Fitting a nanobody to a GRAM domain-containing protein

How do you cover a greasy patch of protein without stranding the polar groups around it? This site, on a GRAM domain-containing protein from Sinomicrobium, mixed isoleucines and a valine with serines, histidines and charged residues, spread over strands, a short helix and a loop. Any water displaced from those polar groups would need replacing with a suitable partner.

The target sequence: MLLCASRNEIGNKKKIEKIVGKPCTIADRVKIGGVHSPEMDIISSSVKLHNLIILNKSHSTSCTLELRPGGIILRFFAAMNKYMFLIPYYKLSIHKINTSIYAIHKDDYHVNIDVRNEAGRDFIKKILKSKSDSYPTFIDDL

The starting nanobody, 114 residues long: QVQLVESGGGLVQVGGSLRLSCVVSGSDFSLSLVGWYRQAPGKRREMVADIDTVSGTDYAGSVKGRFTISRDNAKKTSYLQMNNVKPEDTGVYYCRLIYGREYWGQGTQVTVSS

A model of the two together, with the target as the first chain:
Amino acid sequence: MLLCASRNEIGNKKKIEKIVGKPCTIADRVKIGGVHSPEMDIISSSVKLHNLIILNKSHSTSCTLELRPGGIILRFFAAMNKYMFLIPYYKLSIHKINTSIYAIHKDDYHVNIDVRNEAGRDFIKKILKSKSDSYPTFIDDL
Amino acid sequence: QVQLVESGGGLVQVGGSLRLSCVVSGSDFSLSLVGWYRQAPGKRREMVADIDTVSGTDYAGSVKGRFTISRDNAKKTSYLQMNNVKPEDTGVYYCRLIYGREYWGQGTQVTVSS
Repeated sequence: MLLCASRNEIGNKKKIEKIVGKPCTIADRVKIGGVHSPEMDIISSSVKLHNLIILNKSHSTSCTLELRPGGIILRFFAAMNKYMFLIPYYKLSIHKINTSIYAIHKDDYHVNIDVRNEAGRDFIKKILKSKSDSYPTFIDDL
Repeated sequence: QVQLVESGGGLVQVGGSLRLSCVVSGSDFSLSLVGWYRQAPGKRREMVADIDTVSGTDYAGSVKGRFTISRDNAKKTSYLQMNNVKPEDTGVYYCRLIYGREYWGQGTQVTVSS
């Protein structure tokens, strides 16, 4: 789901938590480490997303990733607004294209991201571990 | 440096067909989003078609079913196949590339005559 963070922040909180879960707890953060990625660059995306994600003619669009118990949030700034792309783990796949470029998929949508450096690559590994660890959580959440 | 070279424009009769090409150099083409835009005299430049890195496509409503965008990553080339052309398809056609940022070609003229 794509949300504009600059609009209706209260309604957005409920939608975000429904799709990717509540913010990680202090205990989760101690176990996992940081839940916010370093800054990364959007290289290209699905055609359905490109007009929102890649709008600047003179420089690349930056983004960050956030870990949640149920998925990830891709955050970027475009057209004077902050956007969030919400990806639950069961719809998420990540493919390494080369040492710095990764494709992040949600079903038929994707974003190609330059993670820039080792810190970015380490955050991708953290996402993949969190996805692997999340399998039983969704059914038993009462 | 990223460079885009369009070709294949010219005169075409109403109902005819034309194929435009955009050859790209100086980027990793396989990681690029490619699009075609057009501008008629006195009008704003408008999107015609886009194709992403996994060959996902999007079309303007006015060309859907008549135009087909494709890409050949080995040749670093995008194609726009224009079928059943109409007078409103007349204009300058521009190749657009997204690879970290936006790049444009110089354009190729398409003129549809009756």

All structures and binding effects described here were computed, not measured. Residues are numbered sequentially along each chain, not by an antibody scheme. In each round, a script mutated the baseline, meaning the best design so far, and only improvements were carried forward.

1. The first round tried I98V/G100F in the binder's CDR3. I98 rested against the target's I54, while G100 shared a backbone hydrogen bond with the target's I43. After these mutations, the binder was predicted to bind far more loosely. No reliable pose emerged, so the effects of trimming one side chain and adding a bulky ring could not be separated.

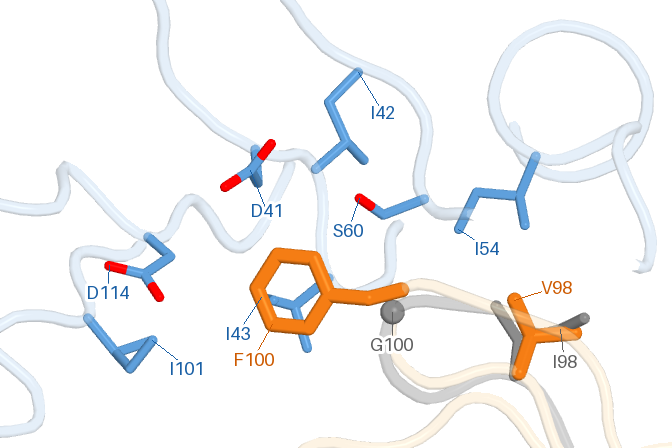
I98V/G100F laid onto the earlier pose, with old side chains in gray, new ones in orange and target residues, including I43 and I54, in blue. Only one of the repeated predictions is pictured each time, with dashes for its possible hydrogen bonds; the text counts only contacts that most of the models share.

2. D50H/D52I replaced two aspartates in CDR2. D50 touched the target's V47 and hydrogen-bonded to its H50, and D52 lay against the target's S46, V47 and H110. Predicted affinity went sharply down, and the model could not place the binder with confidence. Small acidic groups may have suited this histidine-flanked surface, though either mutation could have been responsible.

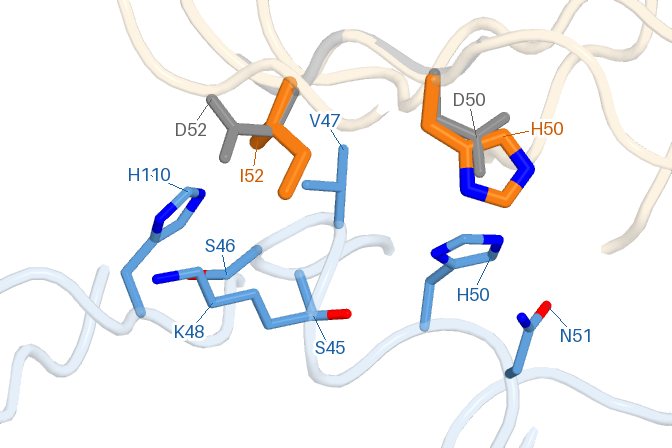
D50H/D52I laid onto the earlier pose, near the target's S46, V47, H50 and H110.

3. L31Y/D52F put aromatic rings in CDR1 and CDR2. L31 nestled against the target's I97 and I101 and made a backbone hydrogen bond to its S44, while D52 sat by S46, V47 and H110. The mutant's modelled binding was greatly diminished. Crowding was a plausible cause, but there was no trustworthy pose to check.

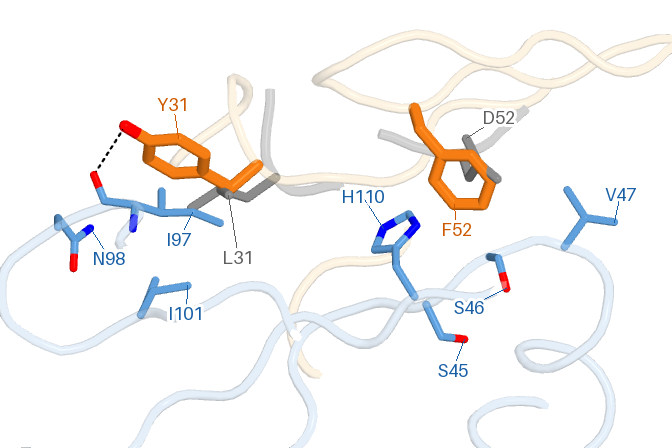
L31Y/D52F, with the target's S46, V47, I97, I101 and H110.

4. L31F/L33T changed two CDR1 leucines, the first lying on the target's I97 and I101 and the second on its V47 and H50. When it came to this pair, predicted binding got worse. The pose was again uncertain, leaving open whether the larger ring at 31 or the smaller, more polar threonine at 33 mattered more.

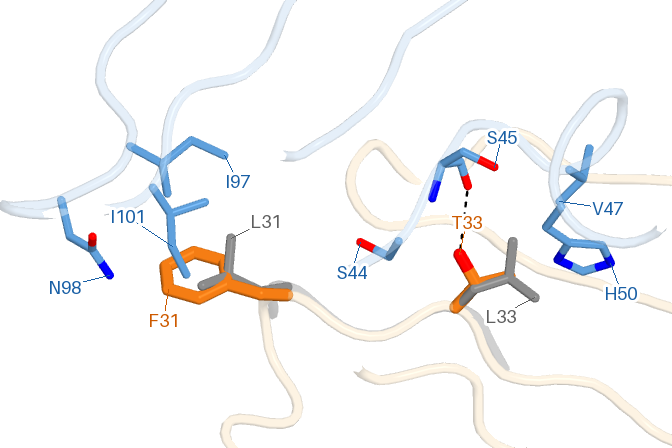
L31F/L33T, with the target's V47, H50, I97 and I101.

5. I98Q swapped the CDR3 isoleucine touching the target's I54 for a polar amide. For this mutation, computed binding was far lower, with no dependable placement of the binder. The hydrophobic contact may have been needed in this particular baseline, but the model offered no structure to confirm that.

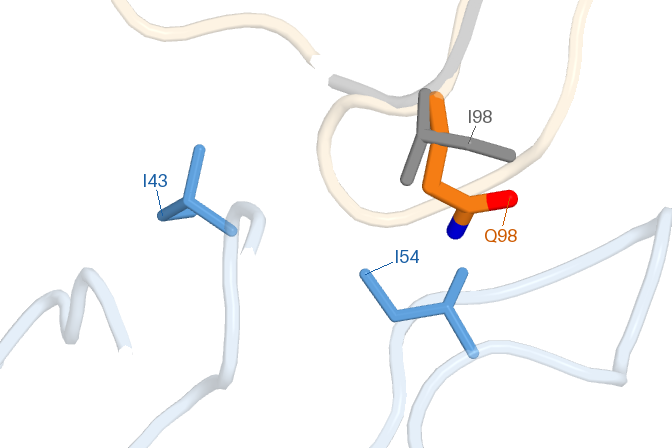
I98Q laid onto the earlier pose, beside the target's I43 and I54.

6. D52R reversed the charge of the CDR2 residue next to the target's S46, V47 and H110. The variant showed a predicted loss of affinity and had no convincing pose. Arginine is much longer than aspartate, so size could have explained the result as easily as charge.

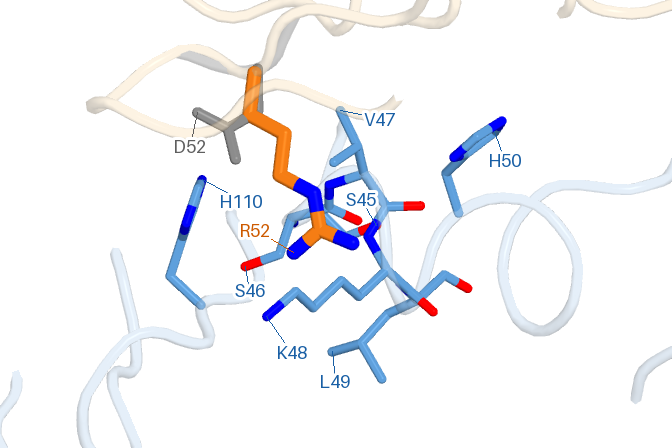
D52R laid onto the earlier pose, near the target's S46, V47 and H110.

7. L33I moved the branch point of the CDR1 side chain that leaned on the target's V47 and H50. After this mutation, the binder likely bound tighter, according to the model, and it became the baseline. I33 kept H50 and traded V47 for the target's S44 and S45, while the binder's V54 picked up the target's H110. Branching closer to the backbone apparently fitted better where the target's strand led into its helix.

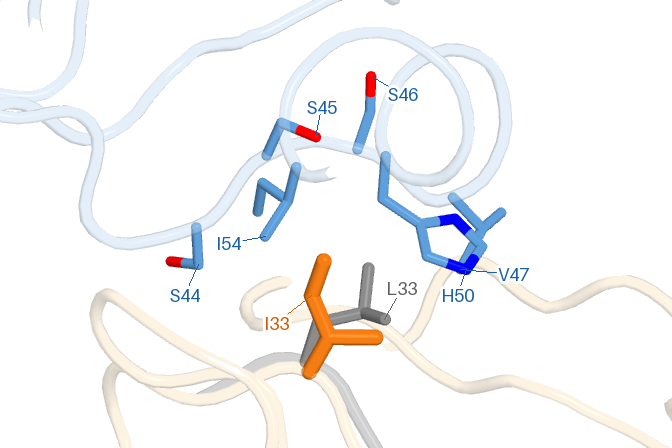
L33I, with the target's S44, S45, V47 and H50.

8. G56V added a side chain to a CDR2 glycine that only grazed the target's V47. Predicted affinity went down. The valine made no more than the same glancing contact, so the interface did not explain the drop. Glycine can adopt backbone angles that valine resists, and the loop may have relied on that freedom.

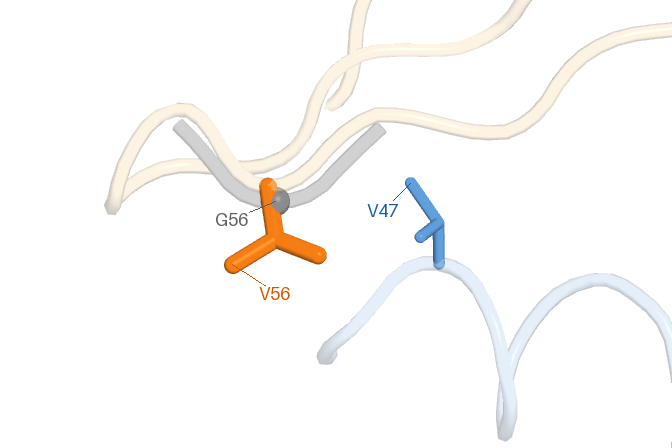
G56V beside the target's V47.

9. G100R put a long, positive side chain on the CDR3 residue whose backbone paired with the target's I43. The mutant's modelled binding was enhanced, and R100 joined I33 in the baseline. The backbone hydrogen bond survived, and the arginine now lay along I43 and formed a salt bridge with the target's D114. It probably suited the spot by offering both a hydrocarbon stem for the isoleucine and a charged tip for the aspartate.

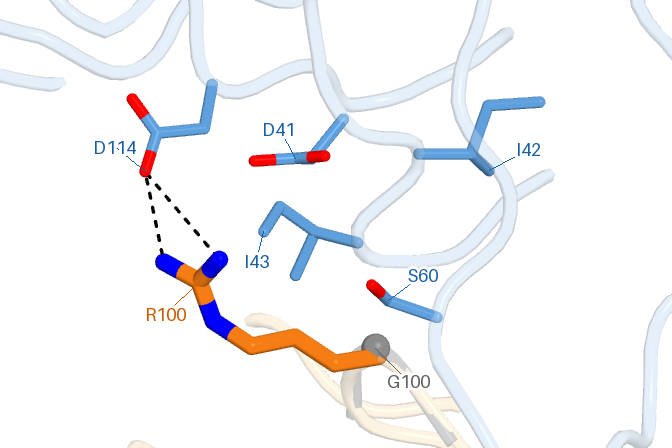
G100R, with the target's I43 and D114.

10. I33P/G56A altered both the CDR1 contact with the target's S44, S45 and H50 and the CDR2 glycine skimming its V47. Here, predicted binding got worse. P33 kept only S44, A56 still hardly reached V47, and the binder's R96 lost its hydrogen bond to the target's H50. New contacts from the binder's I98 to S44 and R101 to K57 apparently did not compensate, though neither mutation could be blamed individually.

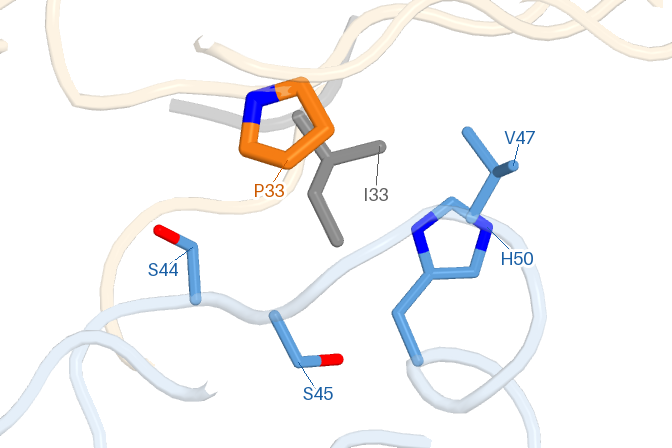
I33P, with the target's S44, S45, V47 and H50.

11. D50Y/R100V changed the CDR2 aspartate resting on the target's V47 and the CDR3 arginine engaging its I43 and D114. For this pair, computed binding was far lower, and no credible pose was found. Valine could not make a salt bridge and tyrosine may have been too large, but their shares of the loss were unknown.

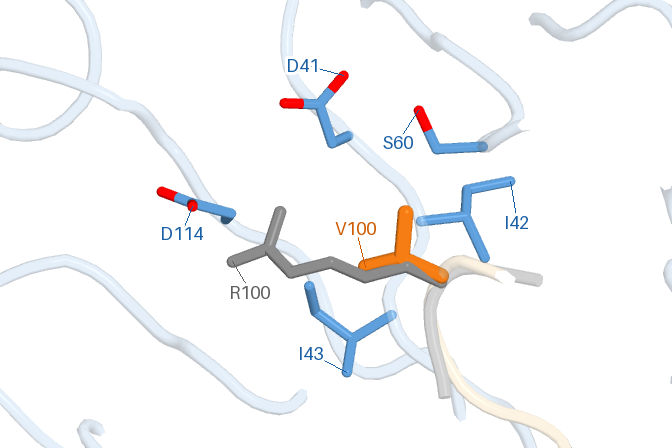
R100V laid onto the earlier pose, near the target's I43 and D114.

12. R100S shortened the same arginine, which lay on the target's I43 and reached its D114. The variant showed a large predicted loss of affinity. S100 made backbone hydrogen bonds to the target's I43 and S60, and the binder's E102 gained a salt bridge to the target's K57. However, the side-chain contacts with I43 and D114 vanished, as did the bond from the binder's R96 to H50. Backbone pairing seemed a poor substitute for the arginine's reach.

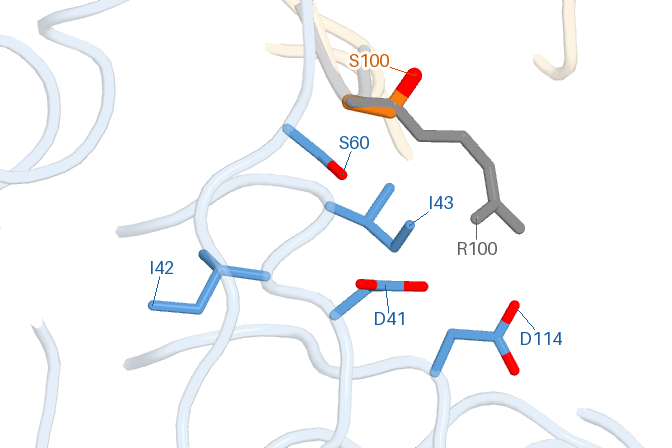
R100S, with the target's I43, S60 and D114.

13. D50T removed the charge from the CDR2 residue touching the target's V47. After this mutation, the binder was expected to bind more loosely. T50 still touched V47, and the binder's R101 even gained a hydrogen bond to the backbone of the target's K57. The contacts therefore did not account for the result, although it hinted that the carboxylate mattered.

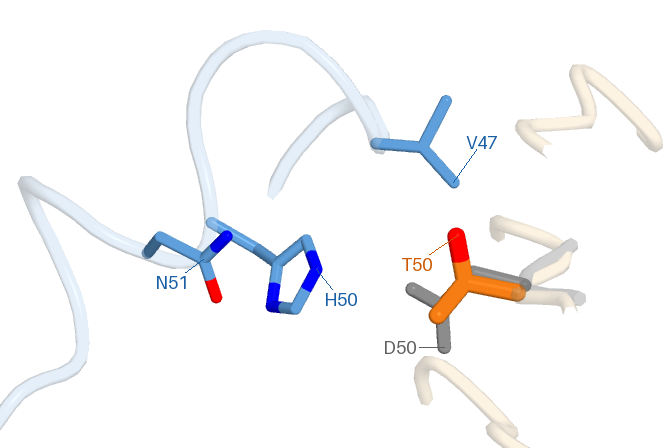
D50T, with the target's V47, H50 and N51.

14. I33V took one carbon off the CDR1 side chain that met the target's S44, S45 and H50. Predicted affinity was essentially flat, so the baseline kept I33. V33 held on to H50 alone. That suggested the serine contacts were dispensable, and that a hydrophobic, beta-branched side chain against the histidine was enough.

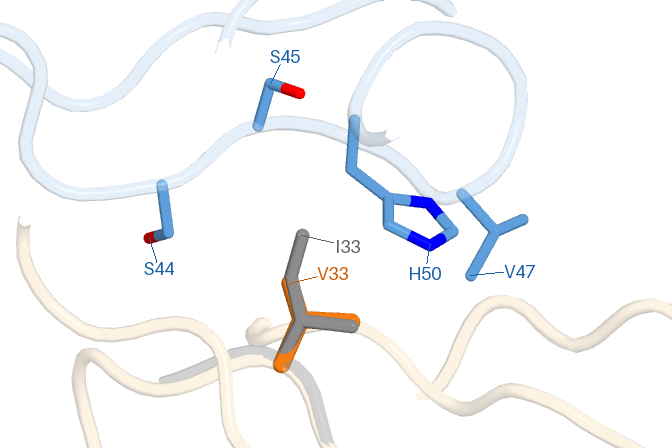
I33V, with the target's S44, S45 and H50.

15. D52E lengthened a CDR2 aspartate that touched the target's S46, V47 and H110 and, in this baseline, hydrogen-bonded to the V47 backbone. The mutant's modelled binding was greatly diminished. E52 kept that bond but lost H110. The binder also lost its contacts from T53 to the target's N112, D58 to V47 and R96 to H50. With the charge unchanged, one extra methylene had probably nudged the neighboring residues out of place.

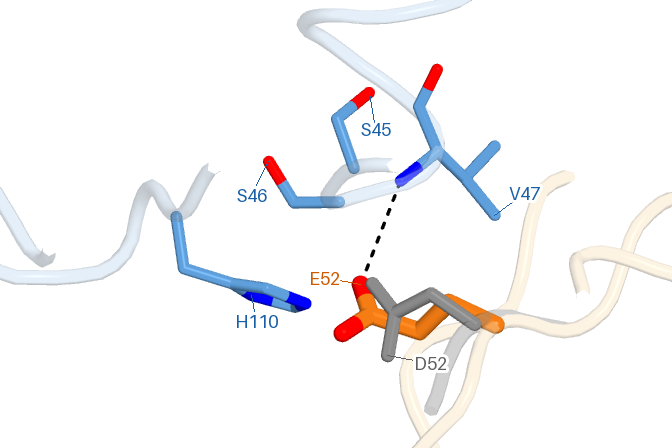
D52E, with the target's S46, V47 and H110.

16. R100K substituted another positive residue for the arginine that spanned the target's I43 and D114. With lysine, predicted binding got worse. K100 preserved the backbone bond and lay against the target's I43 and S60, but made no salt bridge. Arginine's longer reach and broad guanidinium group were probably better suited to meeting D114.

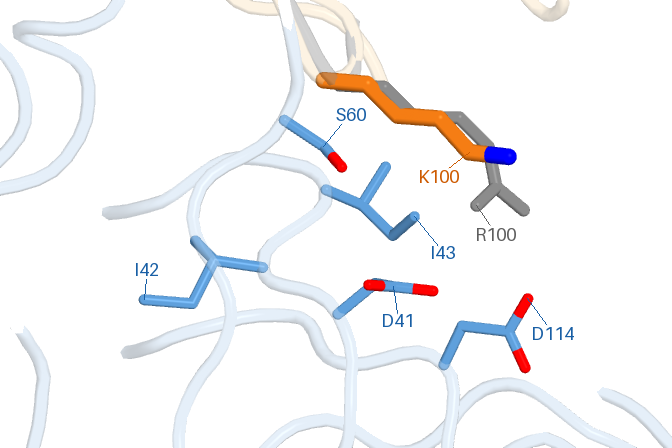
R100K, with the target's I43, S60 and D114.

17. D58L/I98Q made a CDR2 position greasier and a CDR3 position more polar. The binder's D58 touched the target's V47 and hydrogen-bonded to its N51, while I98 by now rested on the target's H50. For this pair, computed binding was higher, and both mutations were kept. L58 lay against V47 and N51, Q98 stayed on H50, and the binder's R100 settled more closely on D114. Leucine may have covered V47 better, but it was never tested alone. I98Q had fared badly in round 5, when position 98 faced the target's I54, so its effect seemed to depend on context.

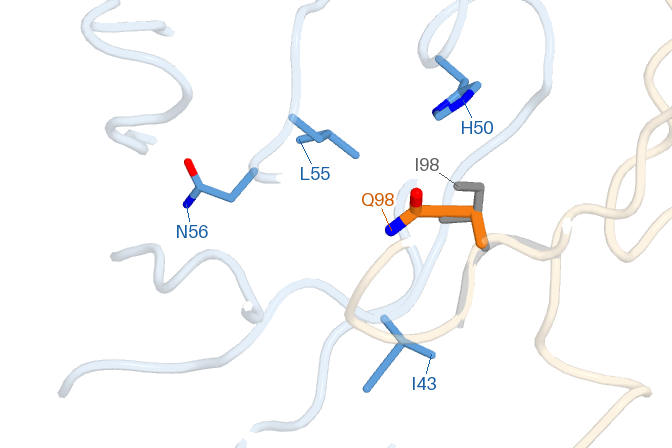
I98Q, with the target's I43, H50, L55 and N56.

The best design overall came from round 17 and carried L33I/D58L/I98Q/G100R. Its interface was modelled with confidence, and it was predicted to bind far better than the starting nanobody.

The final sequence: QVQLVESGGGLVQVGGSLRLSCVVSGSDFSLSIVGWYRQAPGKRREMVADIDTVSGTLYAGSVKGRFTISRDNAKKTSYLQMNNVKPEDTGVYYCRLQYRREYWGQGTQVTVSS

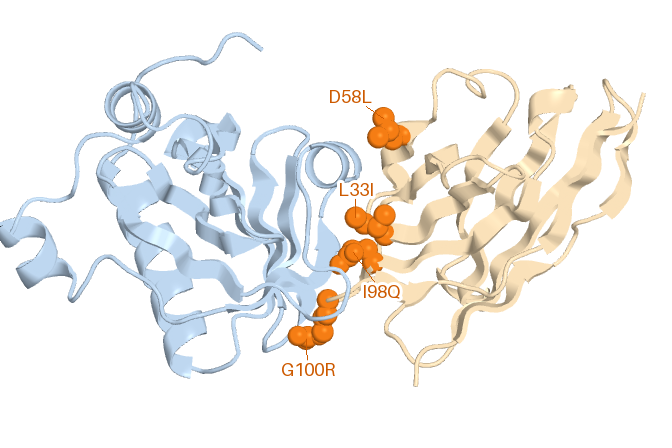
The whole final complex, with the target in pale blue, the binder in pale orange and the side chains that differ from the start as orange spheres.

So what did this target want? The predictions favored arginine at binder position 100, pairing backbones with the target's I43 and reaching its D114. They favored isoleucine or valine at 33, against the target's H50, and aspartates at 50 and 52, beside its V47. Leucine at 58 and glutamine at 98 were supported only as a pair.

Around these, the binder's L31 covered the target's I97 and I101, T53 hydrogen-bonded to H110 and N112, and Y99, R101 and E102 lined I43 and the K57 to H59 loop. The hydrogen bond from the binder's R96 to the target's H50 looked worth protecting, since all three modelled complexes that lost it fared worse.

The predictions argued against longer side chains at binder position 52, threonine at 50, valine in place of G56, and even lysine in place of R100. Every variant that introduced phenylalanine or tyrosine also did worse, though always alongside a second mutation. Overall, the models favored compact side chains around the target's helix and one long, charged reach to D114.